A binder for this site must cover exposed hydrophobic side chains on a helix and its adjoining loop while accommodating the charges and backbone polar groups around them. The site belongs to an archaeal polymerase nucleotidyl transferase domain-containing protein, and the binder is a nanobody.

Target sequence: MSSAEFLVKEARRRAEVFRNLRHYLERLADVIARLDPSAEVYLFGSVAENRHLLSSDIDILVVSEKKPGEVLAELWRKGFGDPFEVHVVAADALEDYRRRTTLVKINQPAEGK

Starting nanobody: QVQLVESGGGLVQAGGSLRLSCAASGSISILKIVGWYRQAPGKQRELVAAIFSSGHIAYADSVKGRFTISRGNAKNTVYLQMNSLSVEDTAVYYCAAVLTYSLRFLSSPSGADYWGQGTQVTVSS

Predicted structure:
């Protein structure tokens, strides 16, 4: 596979994710809910503020007592990767994020997940 | 900063075993994930296994149950025990590491901060 063919394929994959963003966000939230039903999942950054480009990361904040390694390994096993950028924090870090950026909650209450 | 050196590759018959080692020099405590990638001829480099500083582990589906990643007692060495090898496991195996917990590191070689030189594993039928 040539370098040009690889770059085109990567750009098409990113475009597919952004075109179907709601679907991918729902899948991501479902993976997190199965791992930790009490977790909160937020979208933030340029995507949450509807100012993103195709080259943007999709920034996700997972609020959970699970360790970052456990969460990231499971998301990867379920097929998540680029363009997602996932941050895992405990509840006491949430207010720092709220002060710095817009958070859009993307997961449903635990009874539905 | 950090240098990664692989060892343990070689020729082995199908069904056999090998153990790869990745020795890190420098400040290994700053590494959040250490893992193994492999590249077979004509293929793209792919993740095989990773171990997080927290102890959590990720395996590619193709090696789960056959390969085990672990960290040595001194914590400057990461091992990949490879059992039940087949010809499809023939590749150059690379140790790689990253300074942050990163989903990108698990999904793409471009996510790594450090690379080893690679060690050849050849599985004969």
């Amino acid at each position: 596979m040539s370098s040009a063919e690889f770059l085109v394929k990567e750009a098409r994959r990113r475009a597919e994710v952004f075109r179907n963003l709601r679907h991918y966000l729902e899948r991501l939230a479902d993976v997190i809910a199965r791992l930790d039903p009490s977790a909160e999942v937020y979208l933030f950054g340029s995507v949450a503020e509807n100012r993103h480009l195709l080259s943007s990361d999709i920034d996700i904040l997972v609020v959970s007592e699970k360790k970052p390694g456990e969460v990231l390994a499971e998301l990867w096993r379920k097929g998540f990767g680029d363009p997602f950028e996932v941050h895992v924090v405990a509840a006491d870090a949430l207010e720092d994020y709220r002060r710095r950026t817009t958070l859009v909650k993307i997961n449903q209450p635990a009874e539905g997940k | 900063q950090v240098q990664l050196v692989e060892s343990g590759g070689g020729l082995v018959q199908a069904g056999g075993s090998l153990r790869l080692s990745c020795a890190a020099s420098g400040s290994i405590s700053i590494l959040k994930i250490v893992g193994w990638y492999r590249q077979a001829p004509g293929k793209q480099r792919e993740l095989v296994a990773a171990i997080f500083s927290s102890g959590h582990i990720a395996y590619a589906d193709s090696v789960k149950g056959r390969f085990t990643i672990s960290r040595g007692n001194a914590k400057n060495t990461v091992y990949l025990q490879m059992n039940s090898l087949s010809v499809e496991d023939t590749a150059v195996y690379y140790c790689a590491a990253v300074l942050t917990y990163s989903l990108r590191f698990l999904s793409s070689p471009s996510g790594a901060d450090y690379w080893g030189q690679g060690t050849q594993v050849t599985v004969s039928s």

All structures and effects on binding are computed, and none has been tested by experiment. Numbering runs sequentially along each chain rather than following an antibody scheme. Each round changes the nanobody and compares the variant with the parent, the best design so far.

## Round 1: S102M

S102M, in CDR3, is predicted to bind far more weakly. Ser102 only grazes target Leu72, and the methionine variant cannot be placed reliably on the target, so contacts do not explain the loss. The starting design remains the parent.

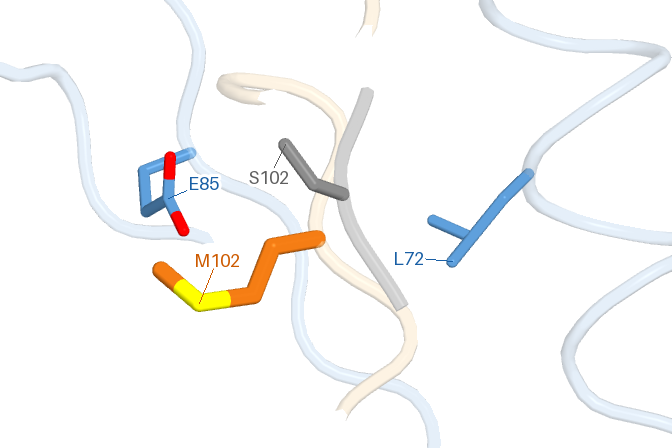
S102M beside target Leu72 and Glu85, with the old side chain in gray, the new one in orange and target residues in blue. In every panel, a dashed line is a polar contact in that particular model; only those that persist from model to model count as bonds in the text.

## Round 2: F52M+Y101S

F52M+Y101S ranks far worse and is dropped. In the parent, Phe52 of CDR2 rests against target Gly69, Leu72 and Ala73, while Tyr101 of CDR3 covers target Pro68 and Leu72. The variant has no dependable binding geometry. Losing aromatic cover over this helix may be responsible, but the two changes cannot be separated.

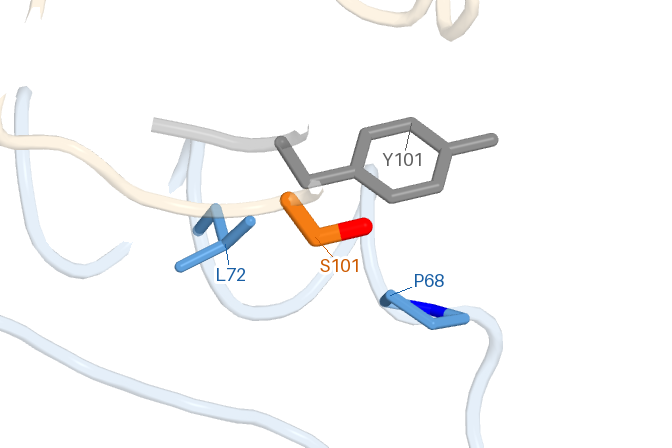
Y101S with target Pro68 and Leu72.

## Round 3: Y59W

Y59W, in CDR2, is predicted to impair binding and is not kept. Tyr59 makes only marginal contact with target Trp76. The variant's placement is uncertain, leaving the cause open.

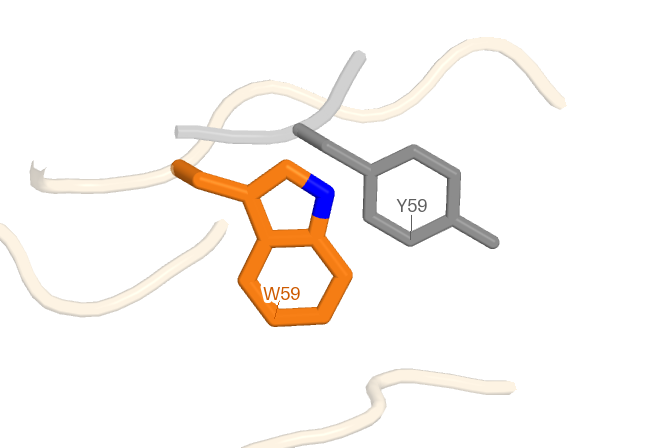
Y59W, with no target residue near enough to be drawn.

## Round 4: T100R

With T100R, the nanobody is predicted to bind more tightly. Thr100 in CDR3 has no consistent partner, whereas the longer, positively charged arginine forms a salt bridge with target Glu85, a plausible source of the gain. Elsewhere, binder Leu106 meets target Leu72, and binder Lys64 approaches the like-charged target Arg77. This variant becomes the parent.

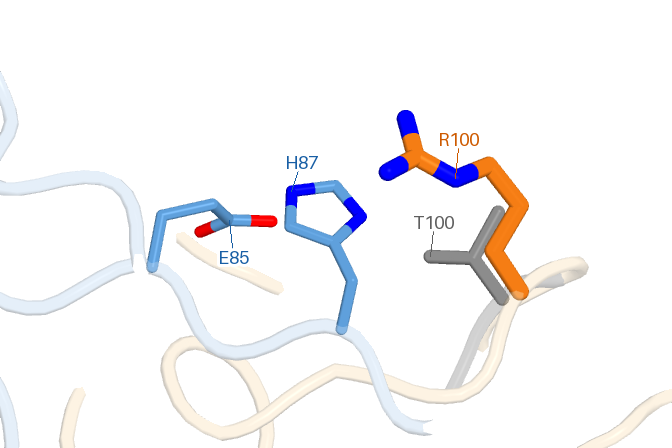
T100R with target Glu85 and His87.

## Round 5: Y101V+L103M

The CDR3 pair Y101V+L103M ranks about level with the parent, which stays. Val101 preserves the contact with target Pro68. Met103 retains leucine's contacts with target Trp76, Phe80, Gly81 and Val86 and adds Leu72 and Leu75. Binder Ser107 reaches target Asp82, but binder Arg100 loses its salt bridge, so gains and losses may cancel.

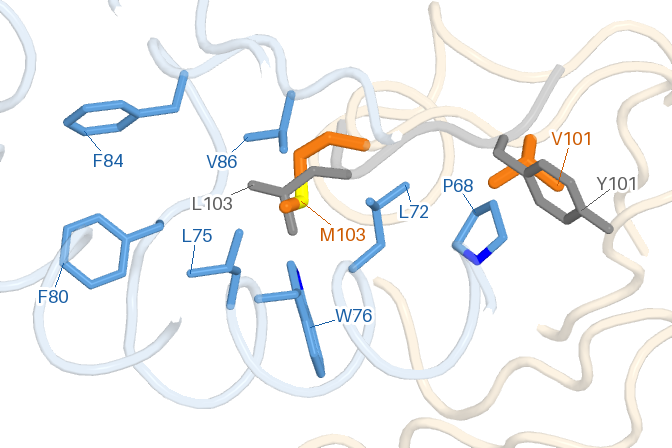
Y101V+L103M with target Pro68, Leu72, Leu75, Trp76, Phe80 and Val86.

## Round 6: F52N+R104Y

F52N+R104Y is predicted to impair binding severely and is discarded. It removes the Phe52 ring from target Gly69 and Leu72. It also removes CDR3 Arg104, which pairs with target Asp82 despite lying near target Arg14. No reliable complex emerges, and either loss could contribute.

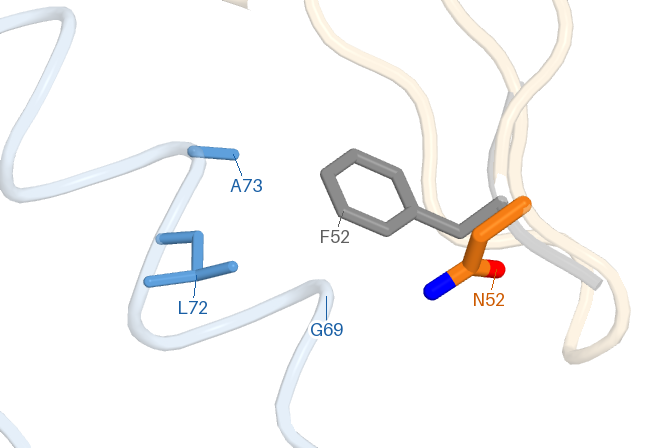
F52N, overlaid on the earlier design's pose, with target Gly69, Leu72 and Ala73.

## Round 7: S54D

S54D, in CDR2, is predicted to bind far more tightly. Ser54 merely brushes target Gly69, whereas aspartate hydrogen-bonds to its backbone and lies against target Lys67. Backbone NH groups at the start of a helix often lack partners, which may explain why an acceptor suits this spot. The change is carried forward with T100R.

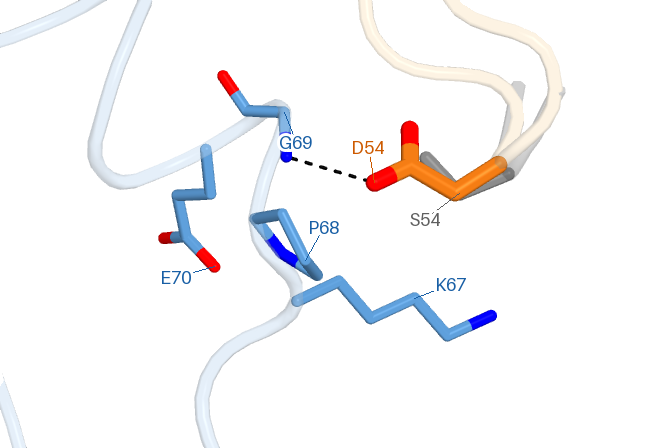
S54D with target Lys67, Pro68, Gly69 and Glu70.

## Round 8: F52R

F52R ranks far worse, so the parent stands. Phe52 covers a largely nonpolar patch formed by target Gly69, Leu72 and Ala73. A flexible, charged side chain probably fits it poorly, although the variant's position is too uncertain to show this.

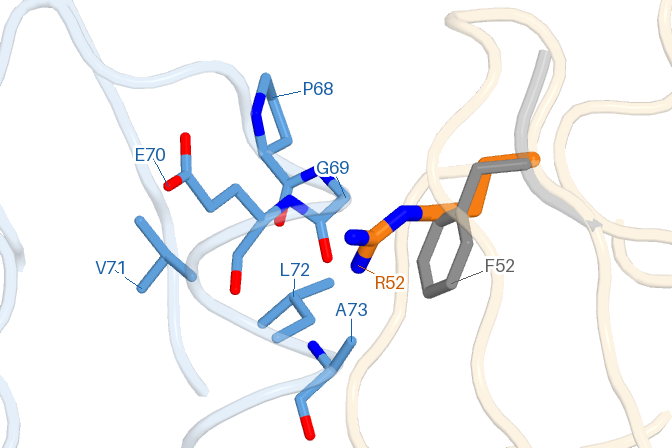
F52R, overlaid on the earlier design's pose, with target Pro68 through Ala73.

## Round 9: L103T

Far weaker binding is predicted for L103T, which is not retained. Leu103 nestles among target Leu75, Trp76, Phe80 and Gly81. Threonine instead touches target Leu72 and Val86 and hydrogen-bonds to the backbone of Phe84 and Val86, while neighboring CDR3 contacts rearrange. The new polar bonds apparently cannot repay the lost hydrophobic burial.

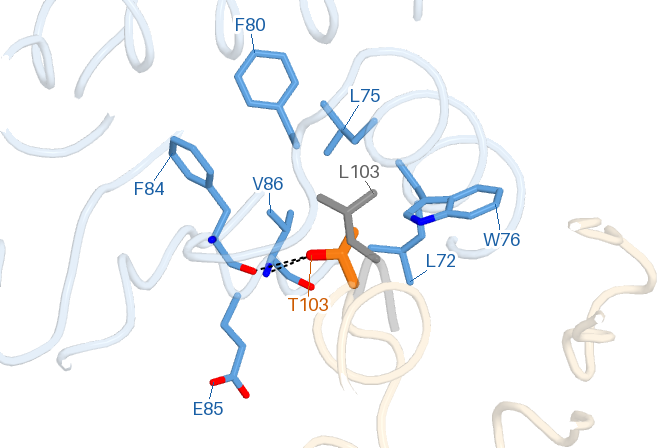
L103T with target Leu72, Leu75, Trp76, Phe80, Phe84 and Val86.

## Round 10: D54Y

D54Y leaves predicted binding essentially unchanged. Tyrosine keeps the contact with target Lys67 and the hydrogen bond to the Gly69 backbone, and adds target Pro68, while the contacts of binder Phe52 and His56 shift. A negative charge therefore seems dispensable here. The parent keeps Asp54.

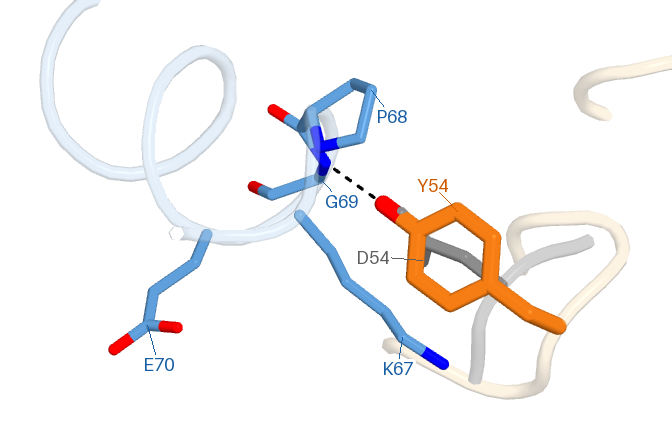
D54Y with target Lys67, Pro68, Gly69 and Glu70.

## Round 11: S107D

S107D, in CDR3, ranks about the same and is not adopted. Like serine, aspartate touches target Gly81, and it adds a salt bridge to target Arg13 and a hydrogen bond to the target Asp82 backbone. Repulsion from target Glu10 and the separation of binder Leu106 from target Leu72 may offset these gains.

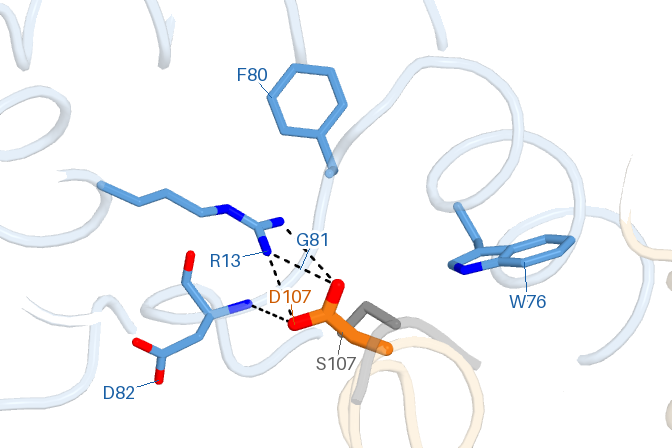
S107D with target Arg13, Gly81 and Asp82.

## Round 12: D54V

D54V is predicted to bind much more weakly, and Asp54 stays. Valine holds neither target Lys67 nor Gly69, and its side chain cannot form hydrogen bonds. Together with serine and tyrosine, this suggests that position 54 needs both reach and a polar tip.

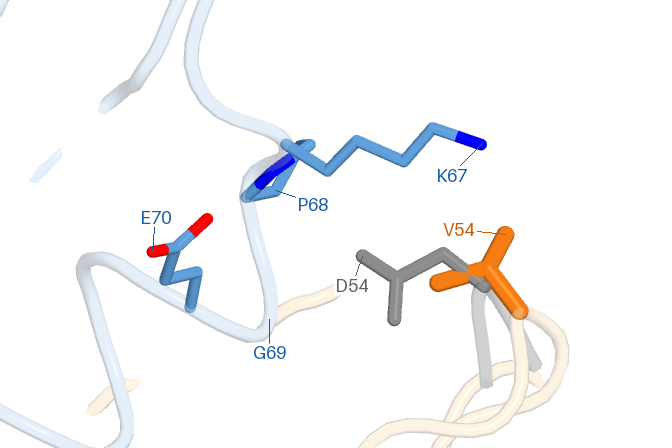
D54V with target Lys67, Pro68, Gly69 and Glu70.

## Round 13: L103F

L103F makes no appreciable difference to the ranking. Phenylalanine keeps leucine's contacts with target Leu75, Trp76, Phe80 and Gly81 and extends to Leu72, Phe84 and Val86. The pocket appears to accept a larger hydrophobic group without rewarding it, and Leu103 remains.

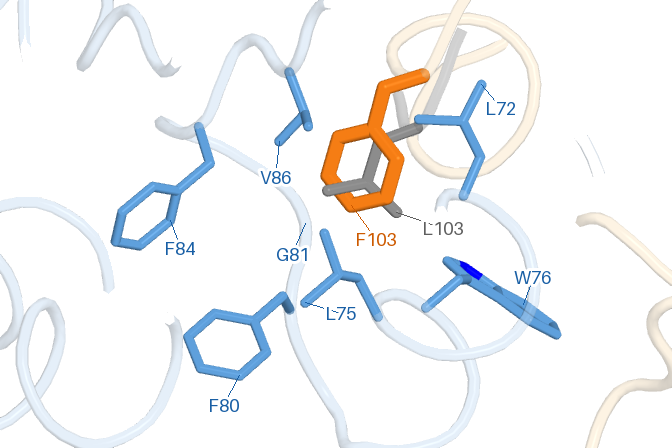
L103F with target Leu72, Leu75, Trp76, Phe80, Phe84 and Val86.

## Round 14: F52Y

F52Y is predicted to impair binding greatly and is set aside. It adds only a hydroxyl to the ring facing target Gly69, Leu72 and Ala73, yet yields no trustworthy complex. The patch may offer that hydroxyl neither room nor a partner.

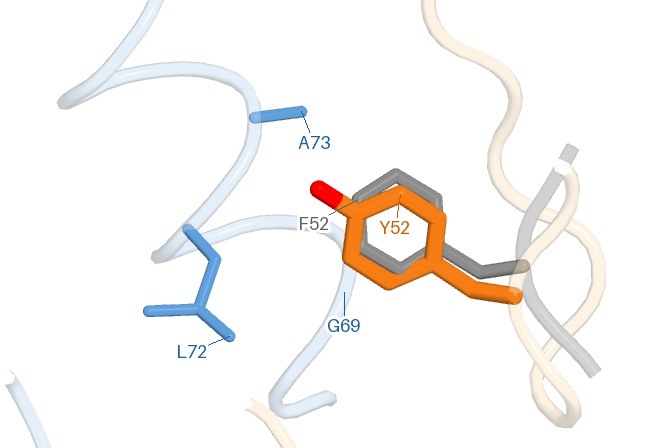
F52Y with target Gly69, Leu72 and Ala73.

## Round 15: L106I

The CDR3 change L106I ranks worse and is dropped. Both isomers touch target Leu72 and Trp76 and hydrogen-bond to Trp76 through their own backbone. The contacts do not explain the difference, though branching nearer the backbone may fit less well.

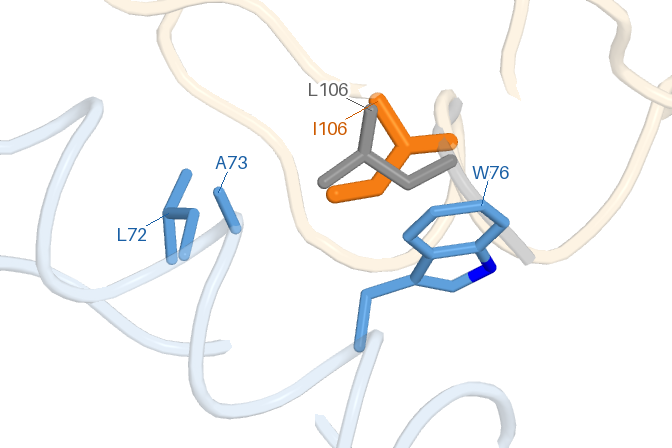
L106I with target Leu72, Ala73 and Trp76.

## Round 16: L106F

With L106F, predicted binding is far weaker, and the parent is unchanged. The ring still meets target Trp76 but loses the backbone hydrogen bond and the contact with target Leu72, perhaps because its bulk displaces the loop. A new hydrogen bond from binder Ser102 to target Glu85 does not appear to compensate.

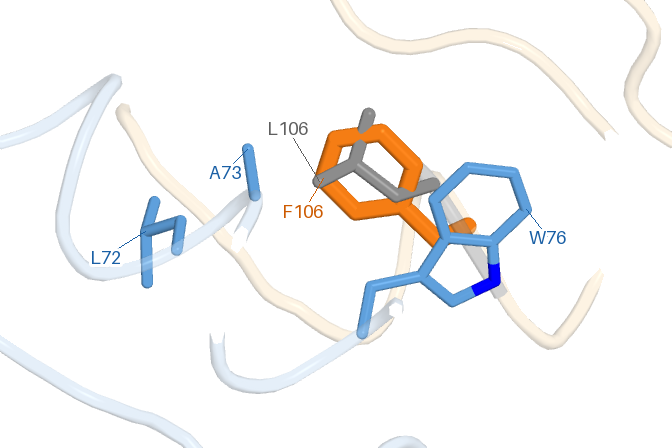
L106F with target Leu72, Ala73 and Trp76.

## Round 17: H56T+S102F

H56T+S102F is predicted to improve binding and becomes the parent. In CDR2, His56 lies against target Lys67, Gly69 and Glu70, whereas threonine touches Gly69 and hydrogen-bonds to the Glu70 backbone. Phe102 exchanges serine's glancing contact with target Leu72 for packing against target Glu85. Binder Asp54 gains a backbone hydrogen bond to target Lys67, and binder Leu103 reaches target Leu72. Neither change is tested alone, so the credit cannot be assigned.

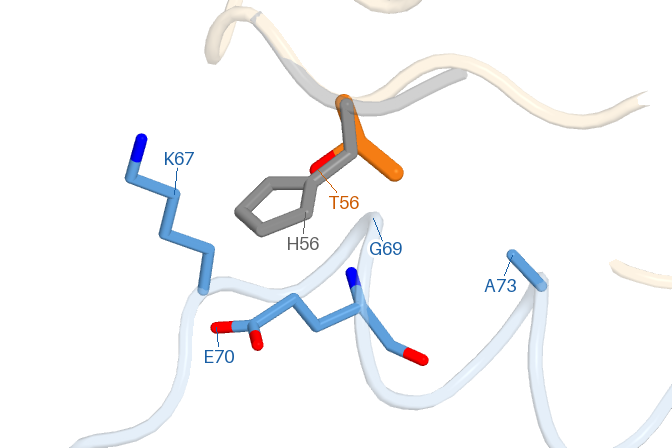
H56T with target Lys67, Gly69, Glu70 and Ala73.

## Round 18: L106V

L106V ranks far worse and is not kept. Valine preserves the packing and backbone hydrogen bond with target Trp76, but both it and binder Leu103 lose target Leu72. The shorter side chain probably cannot span the two helix residues.

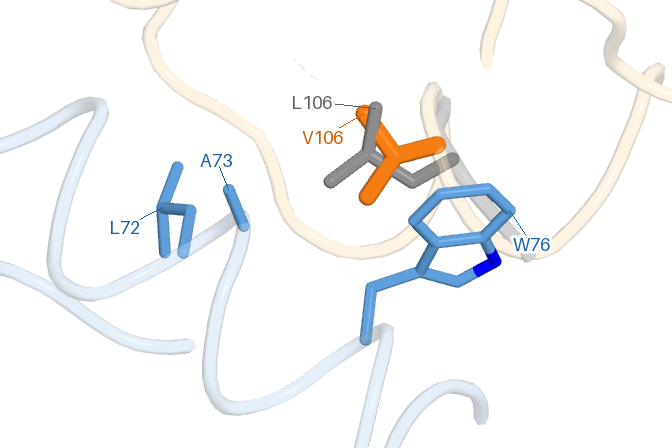
L106V with target Leu72, Ala73 and Trp76.

## Final design and site preferences

The best design is the round 17 variant, which carries S54D+H56T+T100R+S102F and ranks far better than the start. Its interface is modeled with confidence.

Final nanobody: QVQLVESGGGLVQAGGSLRLSCAASGSISILKIVGWYRQAPGKQRELVAAIFSDGTIAYADSVKGRFTISRGNAKNTVYLQMNSLSVEDTAVYYCAAVLRYFLRFLSSPSGADYWGQGTQVTVSS

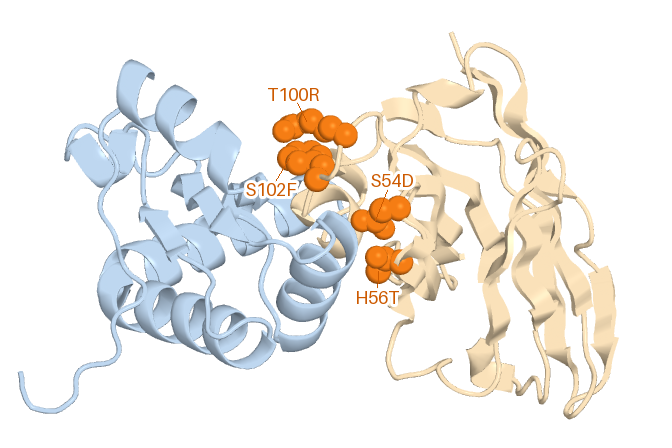
The final complex, with the target in pale blue, the binder in pale orange and side chains that differ from the start as orange spheres.

The predictions favor a hydrophobic center made of binder positions 52, 103 and 106, set around target Leu72 and Trp76. Position 52 prefers phenylalanine, even over tyrosine. Position 106 prefers leucine to isoleucine, and much more strongly to valine or phenylalanine. Position 103 is more tolerant but favors a sizable nonpolar group: leucine, phenylalanine or, in a paired change, methionine.

Around this center, the predictions favor a side chain at 54 that can hydrogen-bond to the target Gly69 backbone, such as aspartate or tyrosine, and arginine at 100 facing target Glu85. Binder Thr56 and Phe102 are supported only as a pair. The models argue against arginine at 52, serine or valine at 54, tryptophan at 59, methionine at 102 and threonine at 103. Added contacts alone do not ensure tighter predicted binding, particularly when they come at the expense of the hydrophobic fit.